The target is the divalent-cation tolerance protein CutA from Acidobacteriota: MTDKIVVLVTTSSLRESKKIAKHLVEARLAACVNITQPIQSIYRWQGKVEEQRESLLLIKSTRGLFDAIKAAVSKLHSYATPEIICLPIVDGSAEYLQWVGDSVNQSGEAEAAGG

The starting binder is a nanobody, numbered sequentially along its chain: DVQLVESGGGLVQAGGSLRVSCAASGRISDSGIIGWFRQAPGKEREFVAAIYWSGGSTYYADSVKGRFTISRDSAKNTVYLQMNSLKPEDTAVYYCAASQTRKRVKFDNPDAYDYWGQGTQVTVSS

Backbone model:
């Protein structure tokens, strides 16, 4: 049983994705963010089926940080209702999952660590 | 493929009025948004007002509500910002911007806008 998660976020551009990804890693809200090649999104908008090229982020973090990730992404995102969904990591290599935990929860748990 | 040109800036005394215009060349989509932003020296660009191209819904920053009015003339492909009861703190370069994204965007977030004009200076003297 692991508390590790992947958060999926779509954005309108690579530039926006990089801005969000950098913030999340710098703030230790994510251990790693992958940004995919452009995706094609098909969805209903204002009563019509629309298509748009988008960028997809794969955000690796812990379940305990999801609310903070959601708040940070919502604040930075240019969409009014951004796609921010959380998927549990059901299993993974122990060393990698440990690294994810070590990379993000230093500030969330260790207020005594200073700085 | 949309170009925006602002005009109508100038010097005006506090309490006065001024209208700035944003002429668009090219098609603005039905879901498009035209917004006005402003930037004073040493400050970040801030949202002023926005209008949805279809339907004409309007939005305003709190600092300008009741004093500024955004409108559009679709025949001229132009958006106007009527600025009344001007204050010295309204002094800034005013930028017109357009969003063509086919999703609901934060009209007050500059990152939502794909096209920007060069700006027009508005100076309000006390």
């Amino acid at each position: 049983m692991t508390d590790k998660i992947v958060v999926l976020v779509t954005t309108s551009s690579l530039r926006e994705s990089k801005k969000i990804a950098k913030h999340l890693v710098e703030a230790r809200l994510a251990a790693c963010v992958n940004i995919t090649q452009p995706i094609q999104s098909i969805y209903r908008w204002q009563g019509k089926v629309e298509e748009q090229r988008e960028s997809l982020l794969l955000i690796k973090s812990t379940r305990g940080l999801f609310d903070a990730i959601k708040a940070a992404v919502s604040k930075l995102h240019s969409y009014a209702t951004p796609e921010i969904i959380c998927l549990p990591i059901v299993d993974g290599s122990a060393e990698y999952l440990q690294w994810v935990g070590d990379s993000v929860n230093q500030s969330g748990e260790a207020e005594a660590a200073g700085g | 493929d949309v170009q925006l040109v602002e005009s109508g800036g100038g010097l005006v005394q506090a309490g006065g009025s001024l209208r700035v215009s944003c002429a668009a060349s090219g098609r603005i989509s039905d879901s498009g948004i035209i917004g006005w932003f402003r930037q004073a020296p040493g400050k970040e660009r801030e949202f002023v007002a926005a209008i949805y191209w279809s339907g004409g819904s309007t939005y305003y920053a709190d600092s300008v509500k009741g004093r500024f009015t955004i409108s559009r003339d679709s025949a001229k492909n132009t958006v106007y910002l009527q600025m009344n009861s001007l204050k010295p703190e309204d002094t800034a370069v005013y930028y017109c911007a357009a969003s063509q994204t086919r999703k609901r965007v934060k009209f007050d977030n500059p990152d939502a806008y794909d096209y920007w004009g060069q700006g027009t200076q508005v100076t309000v003297s006390s």

The site combines target strands bearing Y43, W45, E50, Q52 and E54, a loop running from H77 to A80, and helical residues including K19. The nanobody reaches it mainly through CDR3. Nothing here is measured: the structures are computed, and the effect of each replacement is inferred from them. Each variant is compared with its parent, the best design up to that point.

The first variant combines R102Y and R104L in CDR3. R102 forms a salt bridge with target E50, while R104 rests against target W45 and A80. The variant is predicted to engage the target less strongly than the parent. Its position on the target is uncertain, so the lost salt bridge is only one possible cause.

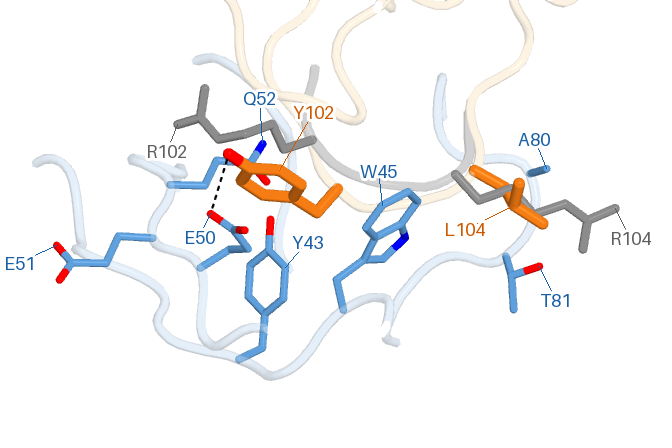
R102Y and R104L near target W45, E50 and A80, with old side chains in gray, new ones in orange and target residues in blue. These views use one predicted model apiece and draw its polar contacts as dashes; the description keeps to bonds found in a majority of the models.

K103W replaces a lysine that lies against target Y43 and Y79 and pairs with E54. The computed comparison favors the parent, and no reliable binding mode emerges. Lysine offers a slender chain to the rings and a charge to the carboxylate, a combination that bulky, neutral tryptophan probably cannot reproduce.

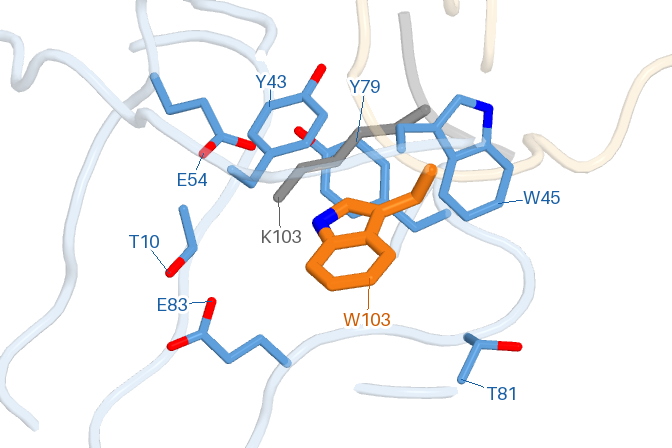
K103W with target Y43, E54 and Y79.

R102Y next appears with D111E, which lengthens the CDR3 aspartate paired with target K19. The predicted effect is unfavorable, again without a dependable pose. Tyrosine at 102 is common to two weaker variants, which casts suspicion on it without isolating it.

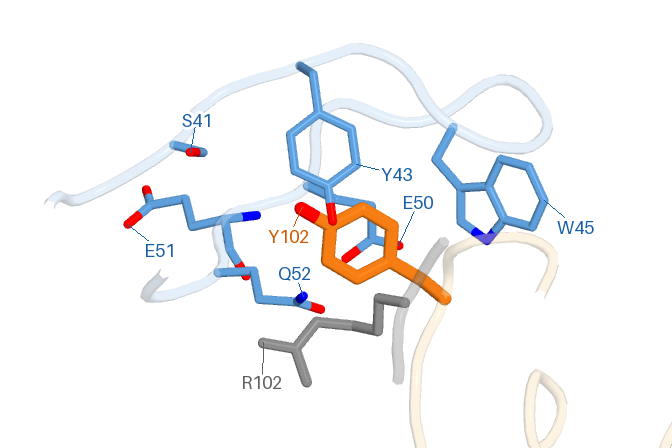
R102Y near target Y43, E50 and Q52, with the variant laid onto the earlier design's pose.

S31E in CDR1 and V105L in CDR3 alter peripheral residues. S31 grazes target W45 and Q46, and V105 brushes the S78 to A80 stretch. The modelled grip loosens. With no trustworthy placement, the contacts do not explain why.

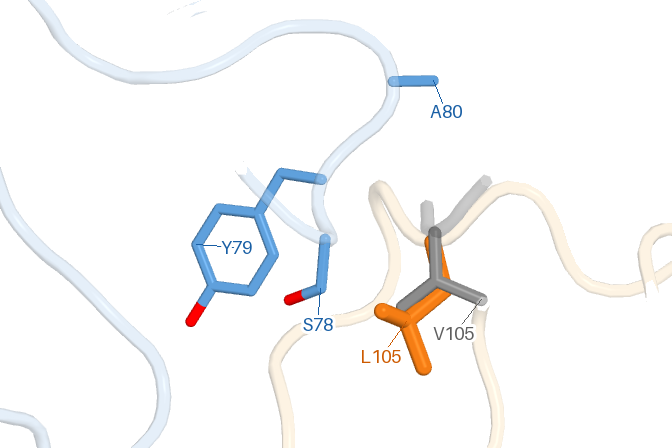
V105L beside target S78, Y79 and A80.

K103Q and R104H remove two adjacent positive charges, the lysine paired with target E54 and the arginine against W45 and A80. This variant is expected to bind less strongly, and its pose is unresolved. Glutamine cannot form the salt bridge, a plausible cost, although histidine may also contribute.

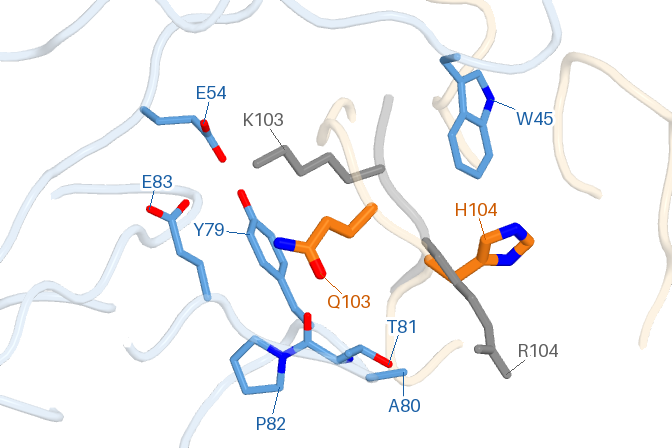
K103Q and R104H near target W45, E54, Y79 and A80.

R104D alone reverses the charge of the residue that lies on target W45 and shares a backbone hydrogen bond with A80. The prediction improves, and the variant becomes the parent. Aspartate keeps the backbone bond and gains a hydrogen bond to W45, while binder N109 now bonds to the backbone of target L76. A short acceptor apparently suits the indole NH better than a long cation does.

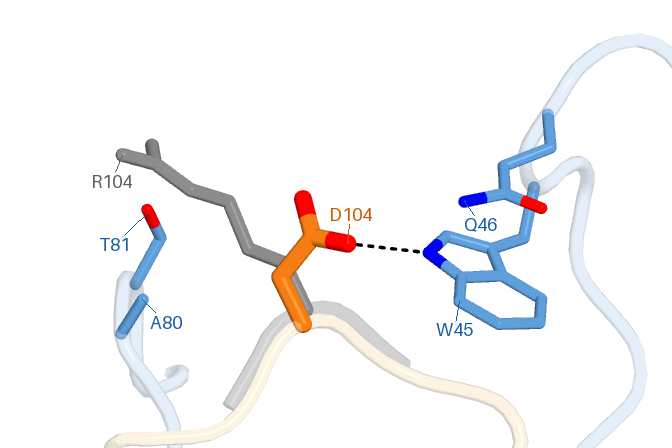
R104D with target W45, Q46 and A80.

K103R exchanges one base for another at target Y43, Y79 and E54. The predicted effect is negligible, and lysine stays. Arginine makes the same ring contacts and salt bridge, suggesting that the position calls for a positive charge on a flexible chain.

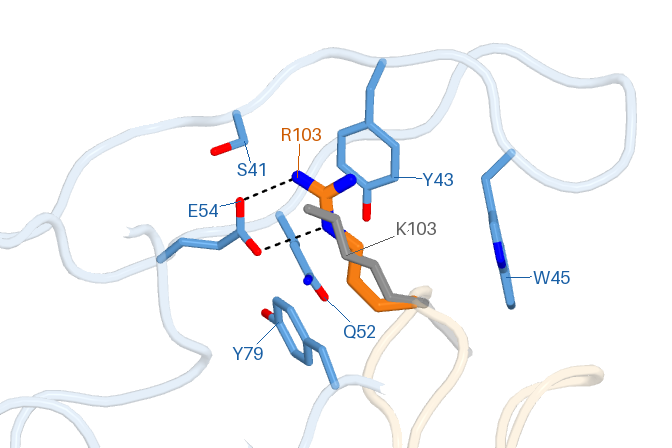
K103R with target Y43, E54 and Y79.

R102K and D104N modify the binder's partners for target E50 and W45, respectively. The modelled grip is about as tight as before, so the parent is retained. Lysine preserves the salt bridge, though not arginine's hydrogen bond to the target E51 backbone. Asparagine still bonds to W45, which implies that hydrogen bonding matters more than negative charge at 104.

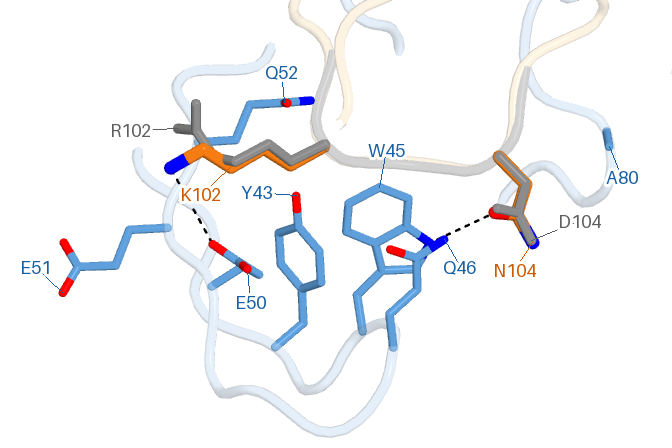
R102K and D104N near target W45, E50, E51 and A80.

R102K is then combined with D111F, altering the residues that form salt bridges with target E50 and K19. The variant is predicted to bind more strongly, and both replacements are carried forward. K102 still pairs with E50, while F111 gives up its predecessor's salt bridge and lies across R15, E16 and K19 on the target helix. Binder N109 adds a hydrogen bond to the target H77 backbone. The ring is the likelier source of the gain, since these charged side chains have aliphatic stems to cover, but neither replacement is tested alone.

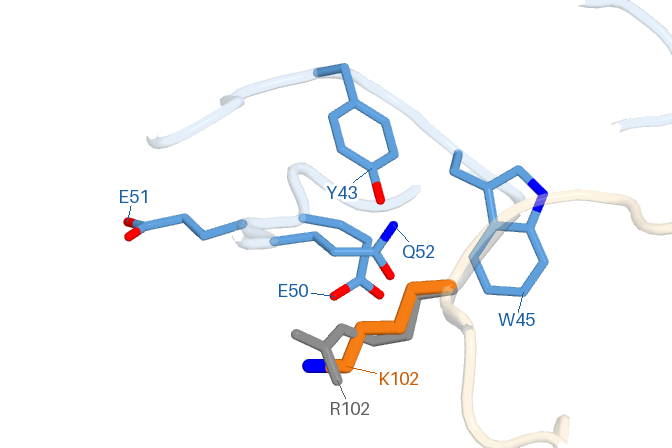
R102K with target Y43, W45, E50 and Q52.

K103Y and N109H replace the partner of target E54 and the asparagine bonded to the backbone of target L76 and H77. The computed result is far worse than the parent's, with no credible pose. Every variant lacking a positive charge at 103 has fared poorly, though disturbing the N109 bonds may add to this loss.

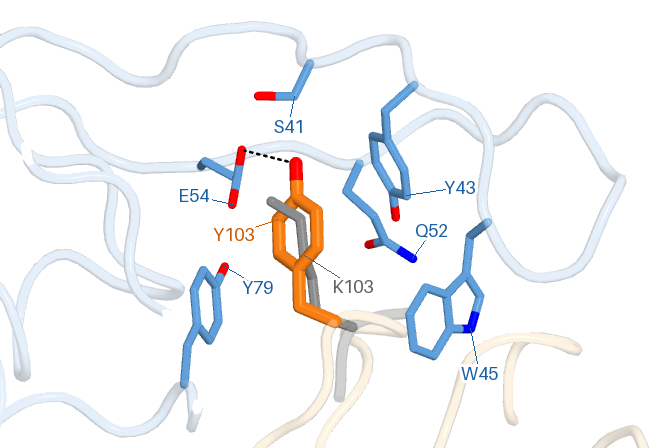
K103Y near target Y43, E54 and Y79.

T101L enlarges a CDR3 residue that only skims target W45, Q52 and Y79, and F111Y adds a hydroxyl to the ring on R15, E16 and K19. The predicted effect is favorable, and this pair defines the new parent. L101 settles against target S12 and Q52, perhaps filling space that threonine leaves open. Y111 keeps the helix contacts and gains a hydrogen bond to S12, made through its backbone rather than its hydroxyl.

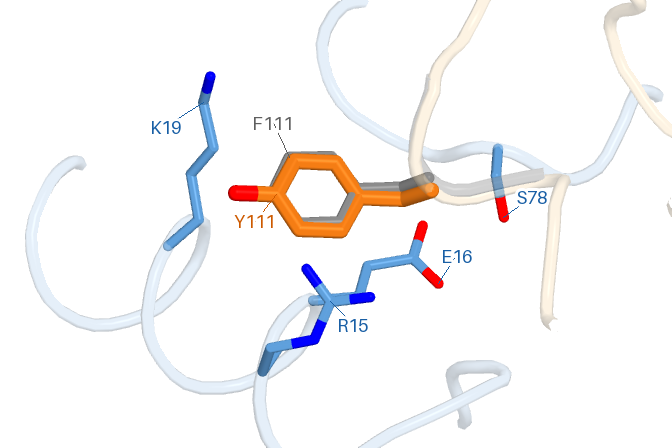
F111Y with target R15, E16 and K19.

S31I replaces a serine now resting on target W45, and Y111D exchanges the ring on the helix for the original aspartate. The modelled grip is much looser. Neither new residue keeps a steady contact, and the interface shifts. Binder Y52 meets target W45, L101 meets Y79 and K106 bonds to the K75 backbone, but the K102 salt bridge to E50, the packing of K106 on S78 and the N109 bond to L76 disappear. Losing the ring probably contributes, though the share due to isoleucine is unknown.

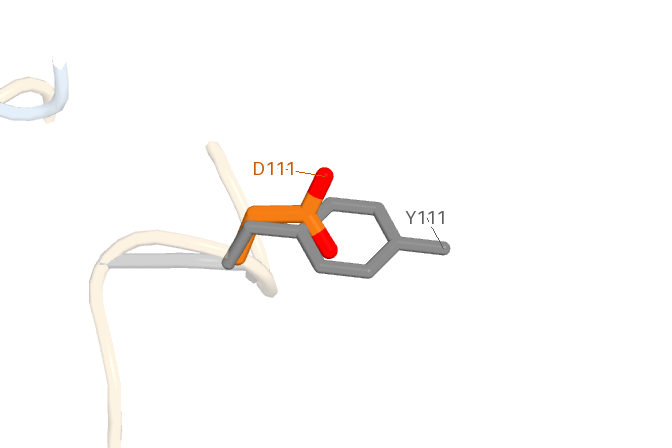
Y111D, with the old binder laid onto the new pose and no target residue close enough to be drawn.

G55S changes a CDR2 residue with no lasting target contact, while Y111F removes the hydroxyl from the ring on the helix. The variant is expected to bind about as strongly as the parent, which stays. S55 also stands clear, and F111 retains both the packing and the backbone bond to target S12, so the hydroxyl appears dispensable.

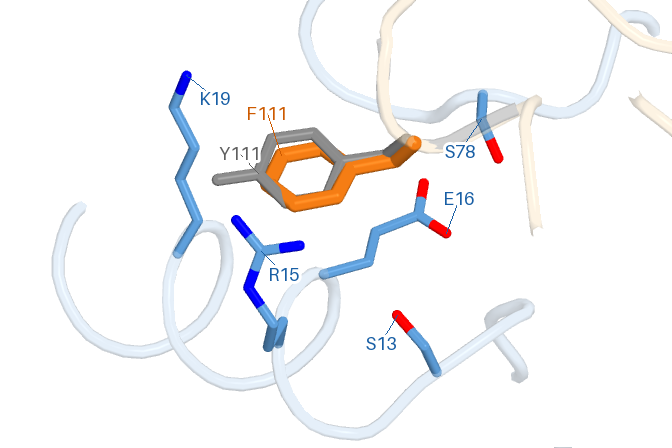
Y111F with target R15, E16 and K19.

S57T, at another CDR2 position away from the target, is likewise paired with Y111F at the helix. The computed comparison shows little difference, and the parent is unchanged. T57 makes no steady contact, and F111 again matches tyrosine. Together these two variants hint that leucine supplied the earlier gain from T101L and F111Y.

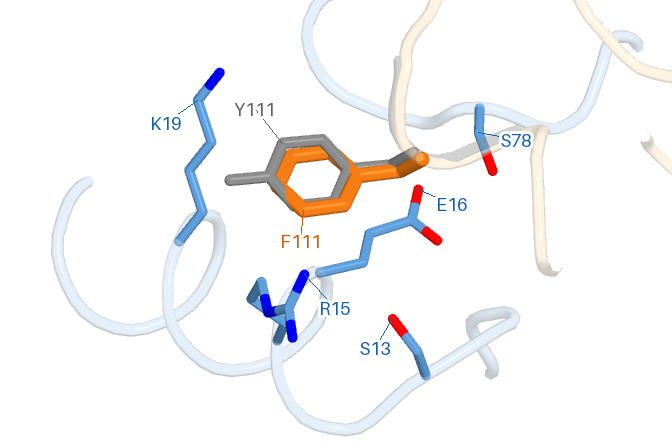
Y111F, from the variant containing S57T, beside target R15, E16 and K19.

Y111N alone puts a small amide in place of the ring covering target R15, E16 and K19. The predicted effect is unfavorable. Asparagine keeps the backbone bond to S12 and touches E16, but leaves R15 and K19, while binder K106 loses its packing on target H77. The value of this position therefore seems to lie in a broad side-chain surface.

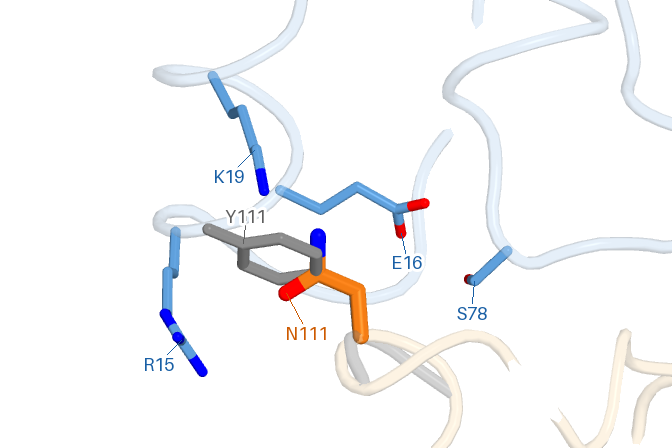
Y111N with target R15, E16 and K19.

The best design carries T101L, R102K, R104D and D111Y. It is predicted to bind far better than the starting nanobody, although its modelled interface is only moderately certain. Its sequence is: DVQLVESGGGLVQAGGSLRVSCAASGRISDSGIIGWFRQAPGKEREFVAAIYWSGGSTYYADSVKGRFTISRDSAKNTVYLQMNSLKPEDTAVYYCAASQLKKDVKFDNPYAYDYWGQGTQVTVSS

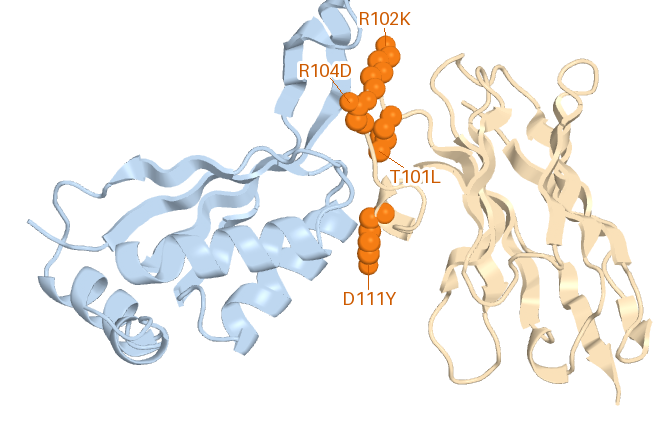
The final complex, with the target in pale blue, the binder in pale orange and side chains that differ from the start as orange spheres.

For this target, the predictions favor an interface carried by CDR3. Binder positions 102 and 103 suit lysine or arginine, pairing with target E50 and E54. Position 104 suits a short hydrogen-bonding side chain, aspartate or probably asparagine, facing W45. Position 111 suits phenylalanine or tyrosine across R15, E16 and K19, and leucine at 101 appears useful against S12 and Q52. K106 and N109 hold the backbone of the target's S74 to S78 segment and are retained throughout the successive parents.

The predictions discourage neutral residues at 103 and small polar ones at 111. On the weaker evidence of paired replacements, they also discourage tyrosine at 102, leucine or histidine at 104, histidine at 109 and larger residues at 31 or 105. The small changes tried in CDR2 offer no apparent benefit.